The target is 2-methylisocitrate lyase, a member of the PEP mutase family, from Sphingomonadales.

Target sequence: MSGTELRAKLAGENIIAAPGIYDHMSLLMANEVGFDAHYASGYWGTASAMGEPDVGIAGYADFIRIFAAFAAKSRAPVIADADTGFGSLANLAHAVKGYQKAGIAAMQIEDQAFPKICGHVEQAVSAPAEEMVRRLHVAVEARGDGDMLIIARSDARRIEGLEAAIARLQLYAENGADILFLEAPRSREEIRQAASEIDKPLLLNAAHGGFTPILPPAEYQELGVKLVIYPAGAPLAAAQAARNFYTGLKSGDANGEGEGHFDFTEMSRLLGIDDVVALQKRHGGA

Starting minibinder sequence: MKTEKEKKKLYKEERDEYRELSEKVWKEILSLENEKIRKKFEKEAYKLHFKFWAKLKKAKDNFKKRKEILKEARKILDKLLKEVEAENN

All the structures and binding outcomes described here came from computation, and none was measured.

The first variant changed Tyr46 to Leu in the binder's second helix, a substitution predicted to be very helpful. The tyrosine had rested against the target's Ala129 and Leu171, whereas the smaller leucine lay against Glu130. New contacts also appeared along the binder's first helix, where Tyr11 formed a hydrogen bond with the target's Asp199, Glu23 met Asn175 and Leu30 met His137. This suggests that removing a bulky ring let the whole binder settle more closely onto the surface. The variant became the parent, the design on which further substitutions were made.

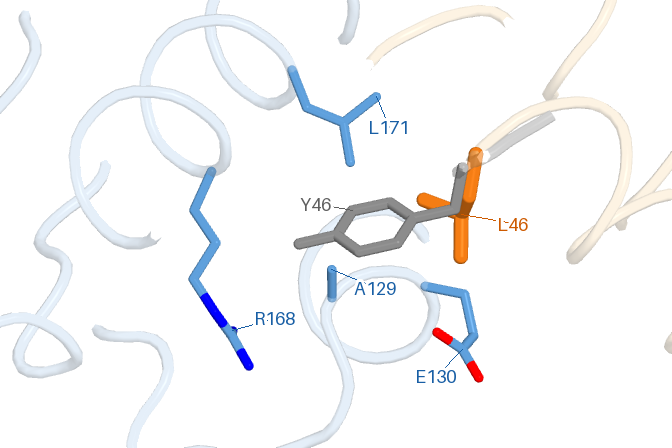
Tyr46 to Leu beside the target's Ala129, Glu130, Arg168 and Leu171, with the old side chain in gray, the new one in orange and the target's residues in blue. Dashes in these pictures mark polar contacts in a single prediction; the text goes by what most predictions agree on, which may be fewer bonds.

Next came Arg19 to Tyr in the first helix, together with Lys57 to Tyr in the second. The pair was predicted to be harmful. Arg19 had formed a salt bridge with the target's Asp199, and Lys57 had done the same with Glu163 and Glu197. The tyrosines still found partners: Tyr19 made hydrogen bonds to Gln170 and Asp199, while Tyr57 lay against Glu163 and Ile166 and bonded to Gln193. Elsewhere, the binder's Arg66 picked up a salt bridge to Glu197, but its Tyr11 and Tyr18 lost their hydrogen bonds to the target. Giving up positive charges on so acidic a surface may have been costly, though the effect could not be assigned to either substitution alone.

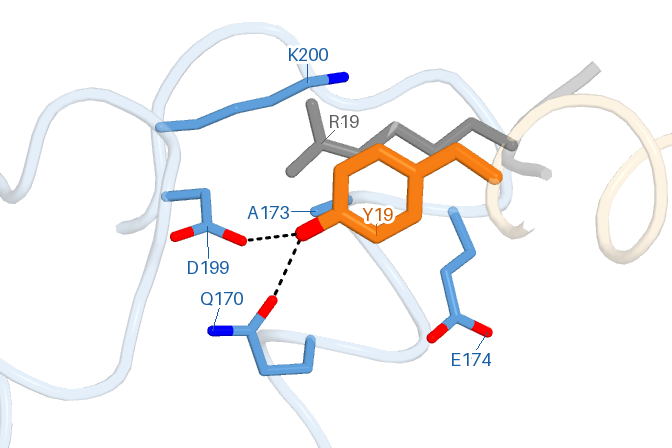
Arg19 to Tyr, shown with the target's Gln170, Ala173, Glu174, Asp199 and Lys200.

Changing Glu23 to Asp in the first helix was predicted to be harmful. Glutamate had reached the target's Asn175, but aspartate, with the same charge and one less methylene group, only grazed His137, Glu174 and Asn175. The hydrogen bond from the binder's Tyr18 to the target's Glu174 also disappeared. The shorter side chain probably could not span the gap, so the parent kept its glutamate.

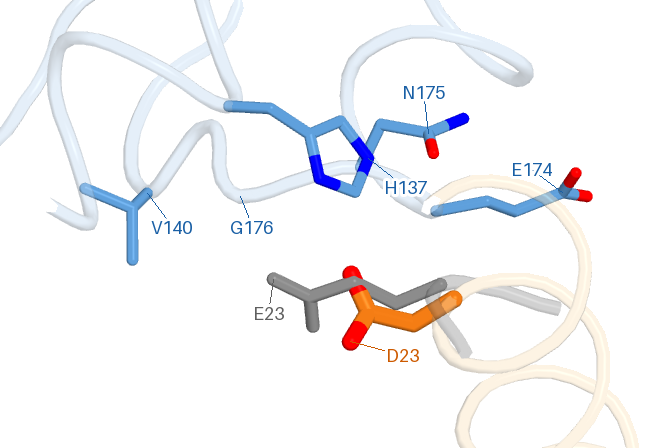
Glu23 to Asp near the target's His137, Glu174 and Asn175.

At the same position, Glu23 to Arg was predicted to be helpful. The arginine lay against the target's Asn175 just as the glutamate had, so the contacts alone did not explain the gain. One plausible reading is that arginine offered ample reach while replacing a negative charge with a positive one near the target's acidic Glu174. Arg23 joined Leu46 in the new parent.

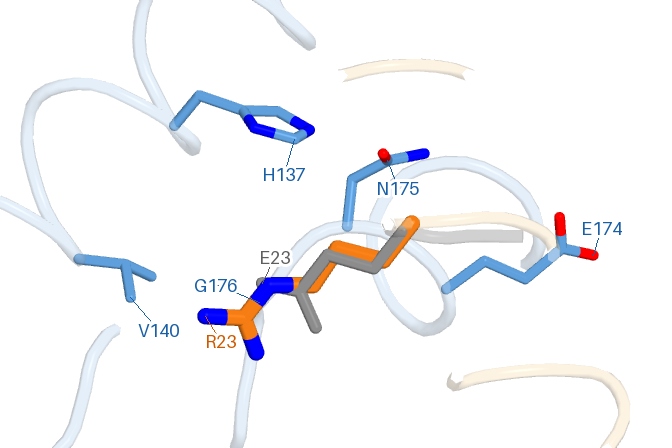
Glu23 to Arg near the target's His137, Glu174 and Asn175.

In the second helix, Glu42 to Trp was predicted to be very harmful. The glutamate sat close to the like charge of the target's Glu130, but it also formed a salt bridge with Arg134. Tryptophan gave up that bridge and spread across Ala129, Glu130, Val133 and Leu171. The binder's first helix rearranged its contacts too, with Arg19 and Ser22 no longer resting on the target's Glu174. The broader contact apparently could not make up for the lost charge pairing, and the large ring may have disturbed the fit as well.

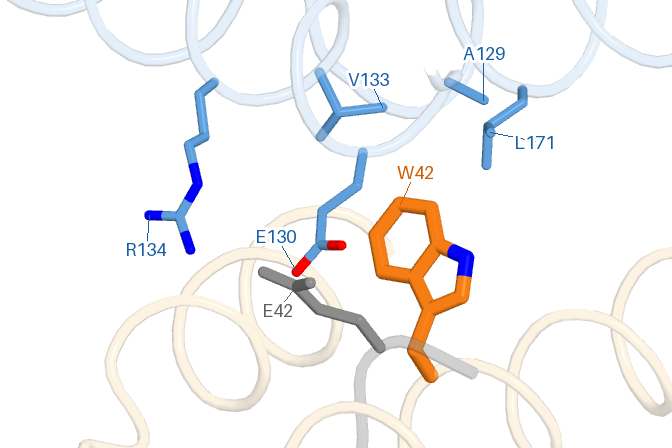
Glu42 to Trp among the target's Ala129, Glu130, Val133, Arg134 and Leu171.

Lys27 to Gly, in the first helix, was predicted to be harmless, leaving the design about level with the parent. The lysine had only brushed the target's His137, and glycine was just as marginal there. Glycine tends to destabilize helices, but no clear cost showed here, and the side chain seemed to have been adding little to the interface. With nothing gained, the parent kept Lys27.

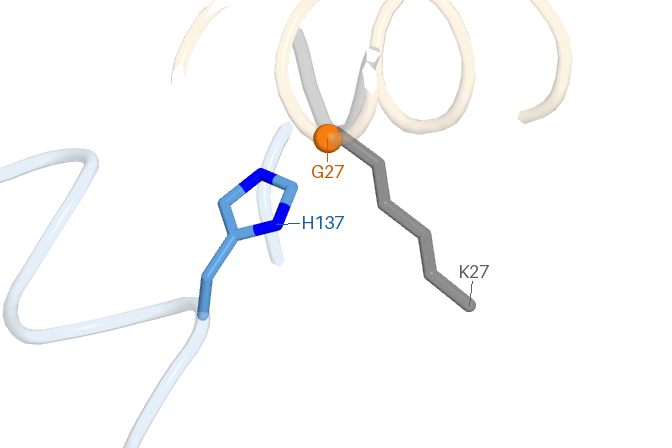
Lys27 to Gly opposite the target's His137.

The substitution His49 to Leu, in the second helix, was predicted to be very harmful. Histidine had fitted against the target's Gln170 and Leu171 while making hydrogen bonds to the backbone of Ala167 and to Glu174. Leucine retained only the contact with Leu171. The binder also lost the salt bridge from Glu42 to the target's Arg134 and the contact between Leu30 and His137, although Arg23 and Arg66 found new partners. Histidine's ring nitrogens can donate and accept hydrogen bonds, which a hydrocarbon side chain cannot, and those bonds probably helped hold the helix in register.

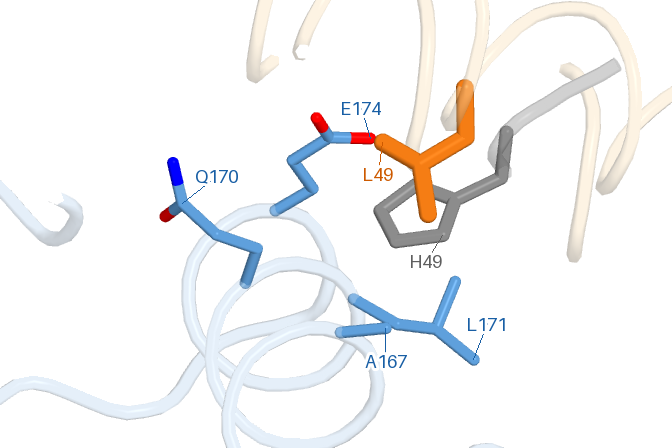
His49 to Leu beside the target's Ala167, Gln170, Leu171 and Glu174.

For Leu30 to Val, in the first helix, the prediction was also very harmful. Leucine had covered a patch formed by Val133, Arg134 and His137 on one of the target's helices. Valine lost Val133 and scarcely reached the other two. Both side chains are hydrophobic, so the likely problem was size, perhaps compounded by the poorer fit of a beta-branched residue in a helix.

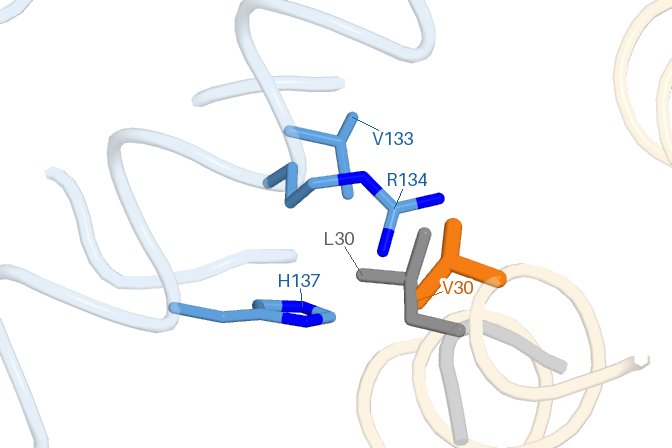
Leu30 to Val facing the target's Val133, Arg134 and His137.

Another variant combined Tyr11 to His with Arg23 to Thr, both in the first helix, and was predicted to be very harmful. Tyr11 had made a hydrogen bond to Asp199 in a target loop, whereas the shorter histidine held no lasting contact. Thr23 traded the arginine's contact with the target's Asn175 for a hydrogen bond to the backbone of Glu174. The binder's Arg15 gained a backbone bond to Glu197, but Tyr18 lost its bond to Glu174 and Leu30 came away from Arg134. Both substitutions shortened a side chain that had reached the target, and either or both could have caused the decline.

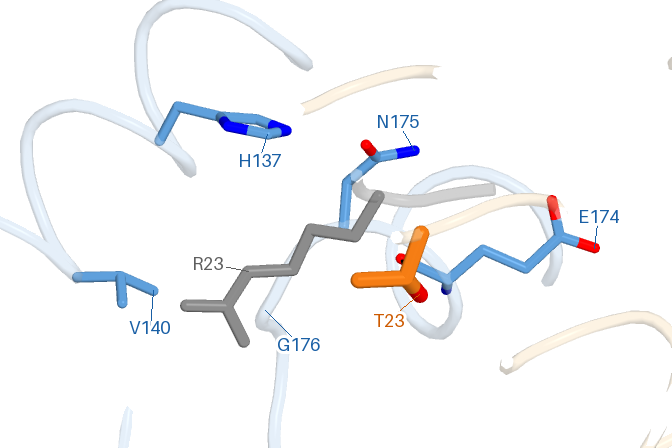
Arg23 to Thr near the target's His137, Glu174 and Asn175.

Reversing a charge with Glu42 to Arg was predicted to be very harmful. The model could not place this variant on the target with confidence, so there were no reliable new contacts to examine. Arginine might have paired with the target's Glu130, but it would also have put a positive charge next to Arg134, the glutamate's former salt-bridge partner. Taken with the tryptophan variant, this suggested that pairing with Arg134 mattered more than relieving the repulsion from Glu130.

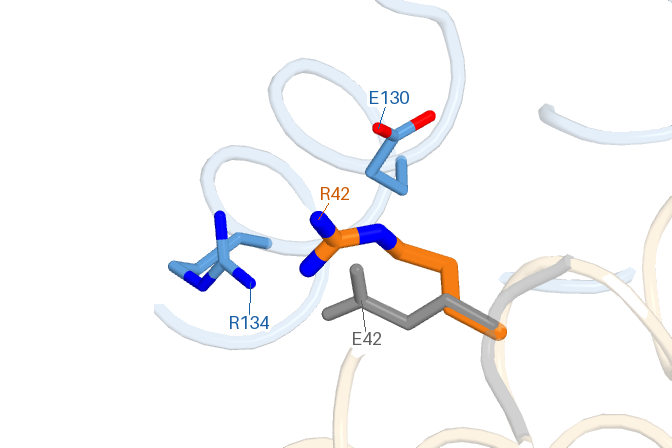
Glu42 to Arg, with the variant laid onto the parent's pose beside the target's Glu130 and Arg134.

Arg23 to Ile and Phe50 to Asn, made together, were predicted to be harmful. Isoleucine still touched the target's Asn175, though without the arginine's charge. In the second helix, the ring of Phe50 had lain on the target's Ala167, which the small, polar asparagine hardly reached. The binder's Tyr18 and Ser22 also lost their hydrogen bonds to the target's Glu174. A thinner hydrophobic contact and the missing charge were both possible causes, and this variant did not separate them.

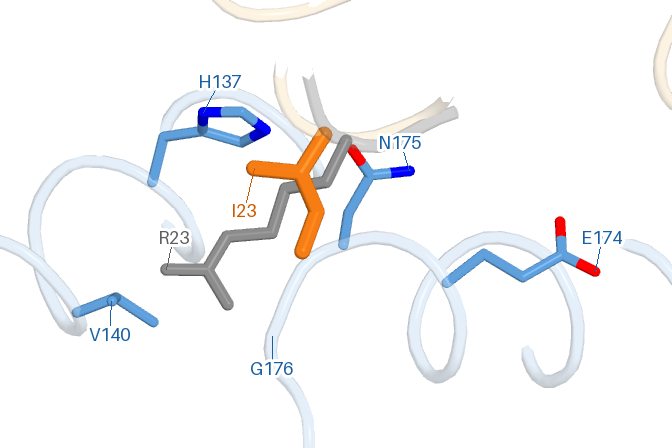
Arg23 to Ile near the target's His137, Glu174 and Asn175.

The pairing of Glu42 to Met with Trp53 to Phe, both in the second helix, was predicted to be very harmful. Methionine stayed against the target's Glu130 but could not form a salt bridge with Arg134. Trp53 had covered the target's Ile166, Ala167 and Gln170, and the smaller phenylalanine no longer reached Ala167. The binder's Arg23 also slipped off Asn175. The result agreed with the other replacements of Glu42, although the smaller ring at position 53 may have contributed.

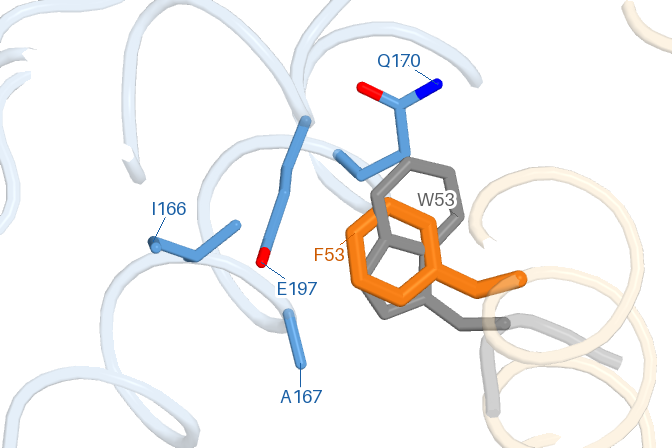
Trp53 to Phe, shown with the target's Ile166, Ala167, Gln170 and Glu197.

In the first helix, Arg19 to Trp combined with Leu30 to Phe was predicted to be helpful. Arg19 had bridged to the target's Asp199, but at the price of sitting near the positive charge of Lys200. Tryptophan removed both the bridge and the repulsion, and lay across Ala173, Glu174, Asp199 and Lys200. Phe30 covered the same Val133, Arg134 and His137 patch as leucine, with a larger, flat side chain. The binder's Arg23 gained contact with Glu174, while Ser22 rested less closely on that residue and Trp26 left Leu171. Fuller coverage of the surface was a reasonable explanation, but neither ring could be credited individually. Both were carried into the new parent, alongside Arg23 and Leu46.

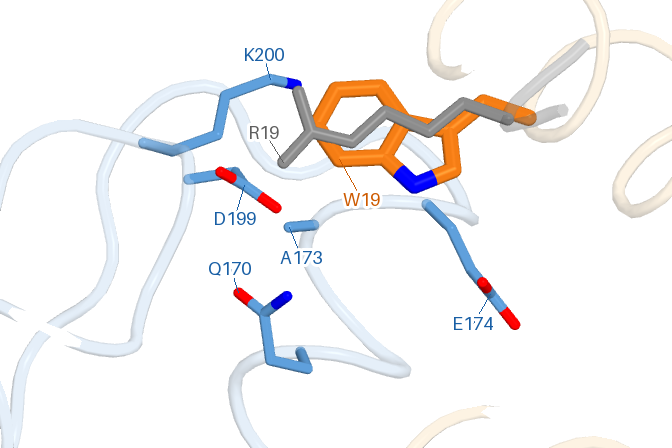
Arg19 to Trp, shown with the target's Gln170, Ala173, Glu174, Asp199 and Lys200.

Tried on this parent, Lys27 to Gly was again predicted to be harmless. Neither residue did more than skim the target's His137. The neighboring Trp26 regained its contact with the target's Leu171, but that made no appreciable difference. Position 27 still appeared peripheral, and the lysine stayed.

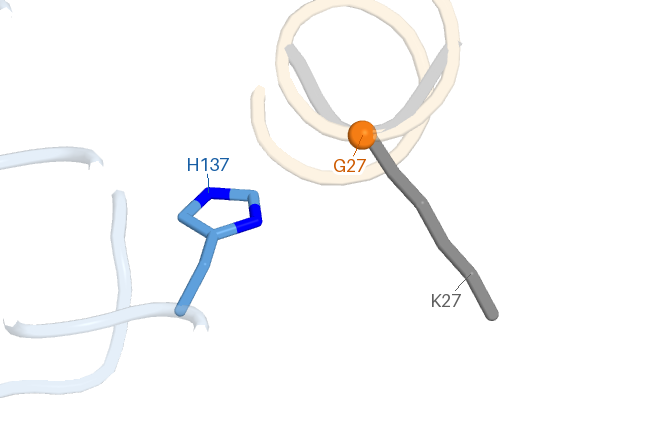
Lys27 to Gly opposite the target's His137.

Phe50 to Met was predicted to be harmless, with essentially no change from the parent. Methionine lay on the target's Ala167 as phenylalanine had. There were small adjustments nearby, as the binder's Trp26 touched the target's Leu171, Leu46 reached Ala129 and Glu42 eased away from the charge of Glu130. A sizeable hydrophobic side chain seemed sufficient here, whether aromatic or not. The parent retained Phe50.

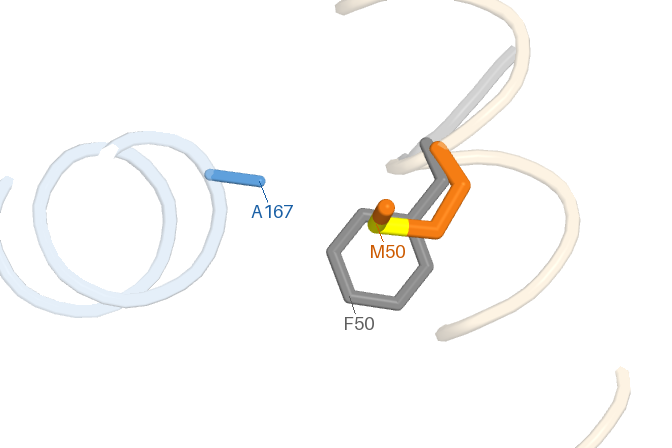
Phe50 to Met against the target's Ala167.

Changing Lys57 to Leu was predicted to be harmful. Leucine preserved the close contact with the target's Glu197 but lost the lysine's salt bridges to Glu163 and Glu197. Because this substitution was made alone, it gave more direct evidence than the earlier tyrosine variant that a positive charge suited this acidic spot. Lys57 was kept.

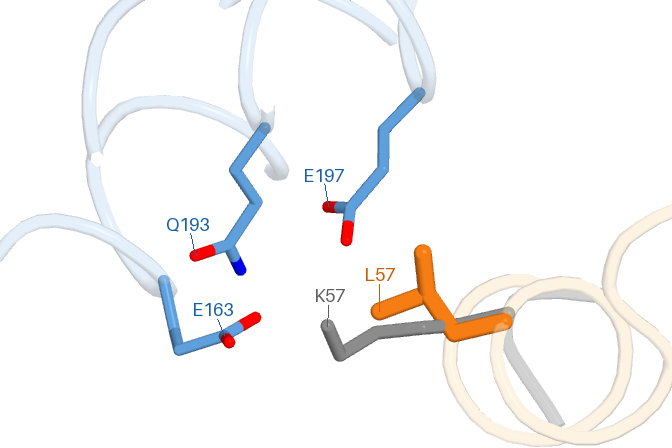
Lys57 to Leu beside the target's Glu163, Gln193 and Glu197.

The best design overall carried Arg19 to Trp, Glu23 to Arg, Leu30 to Phe and Tyr46 to Leu. It was predicted to be a large improvement on the starting design, and its interface was modelled with confidence.

Final sequence: MKTEKEKKKLYKEERDEYWELSRKVWKEIFSLENEKIRKKFEKEALKLHFKFWAKLKKAKDNFKKRKEILKEARKILDKLLKEVEAENN

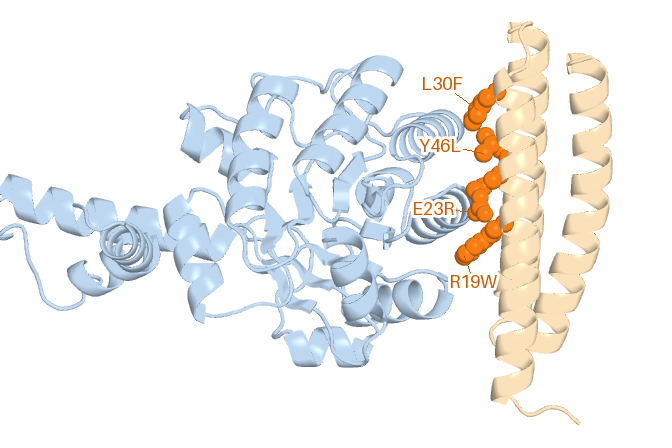
The whole final complex, with the target in pale blue, the binder in pale orange and the side chains that differ from the start as orange spheres.

Against this target, the predictions favored a binder whose second helix supplied well-placed polar groups: Glu42 to pair with the target's Arg134, His49 to bond with Glu174 and the Ala167 backbone, and Lys57 to meet Glu163 and Glu197. Around these, they preferred leucine to tyrosine at position 46 and accepted either phenylalanine or methionine at position 50. Trp53 remained over the target's Ile166, Ala167 and Gln170, though it was never varied alone.

On the first helix, the predictions favored a long, positive side chain at position 23 and a hydrophobic one at least as large as leucine at position 30, with Trp19 and Phe30 supported as a pair. The binder's Tyr11 and Arg15 engaged the target's Asp199, Tyr18 and Ser22 met Glu174, and Trp26 lay over Val133, but their individual contributions were not isolated. Position 27 had little influence. The changes to avoid, according to the predictions, were shortening the side chains at positions 23 and 30, reversing the charge at 42, and exchanging the polar groups at 42, 49 or 57 for hydrophobic ones.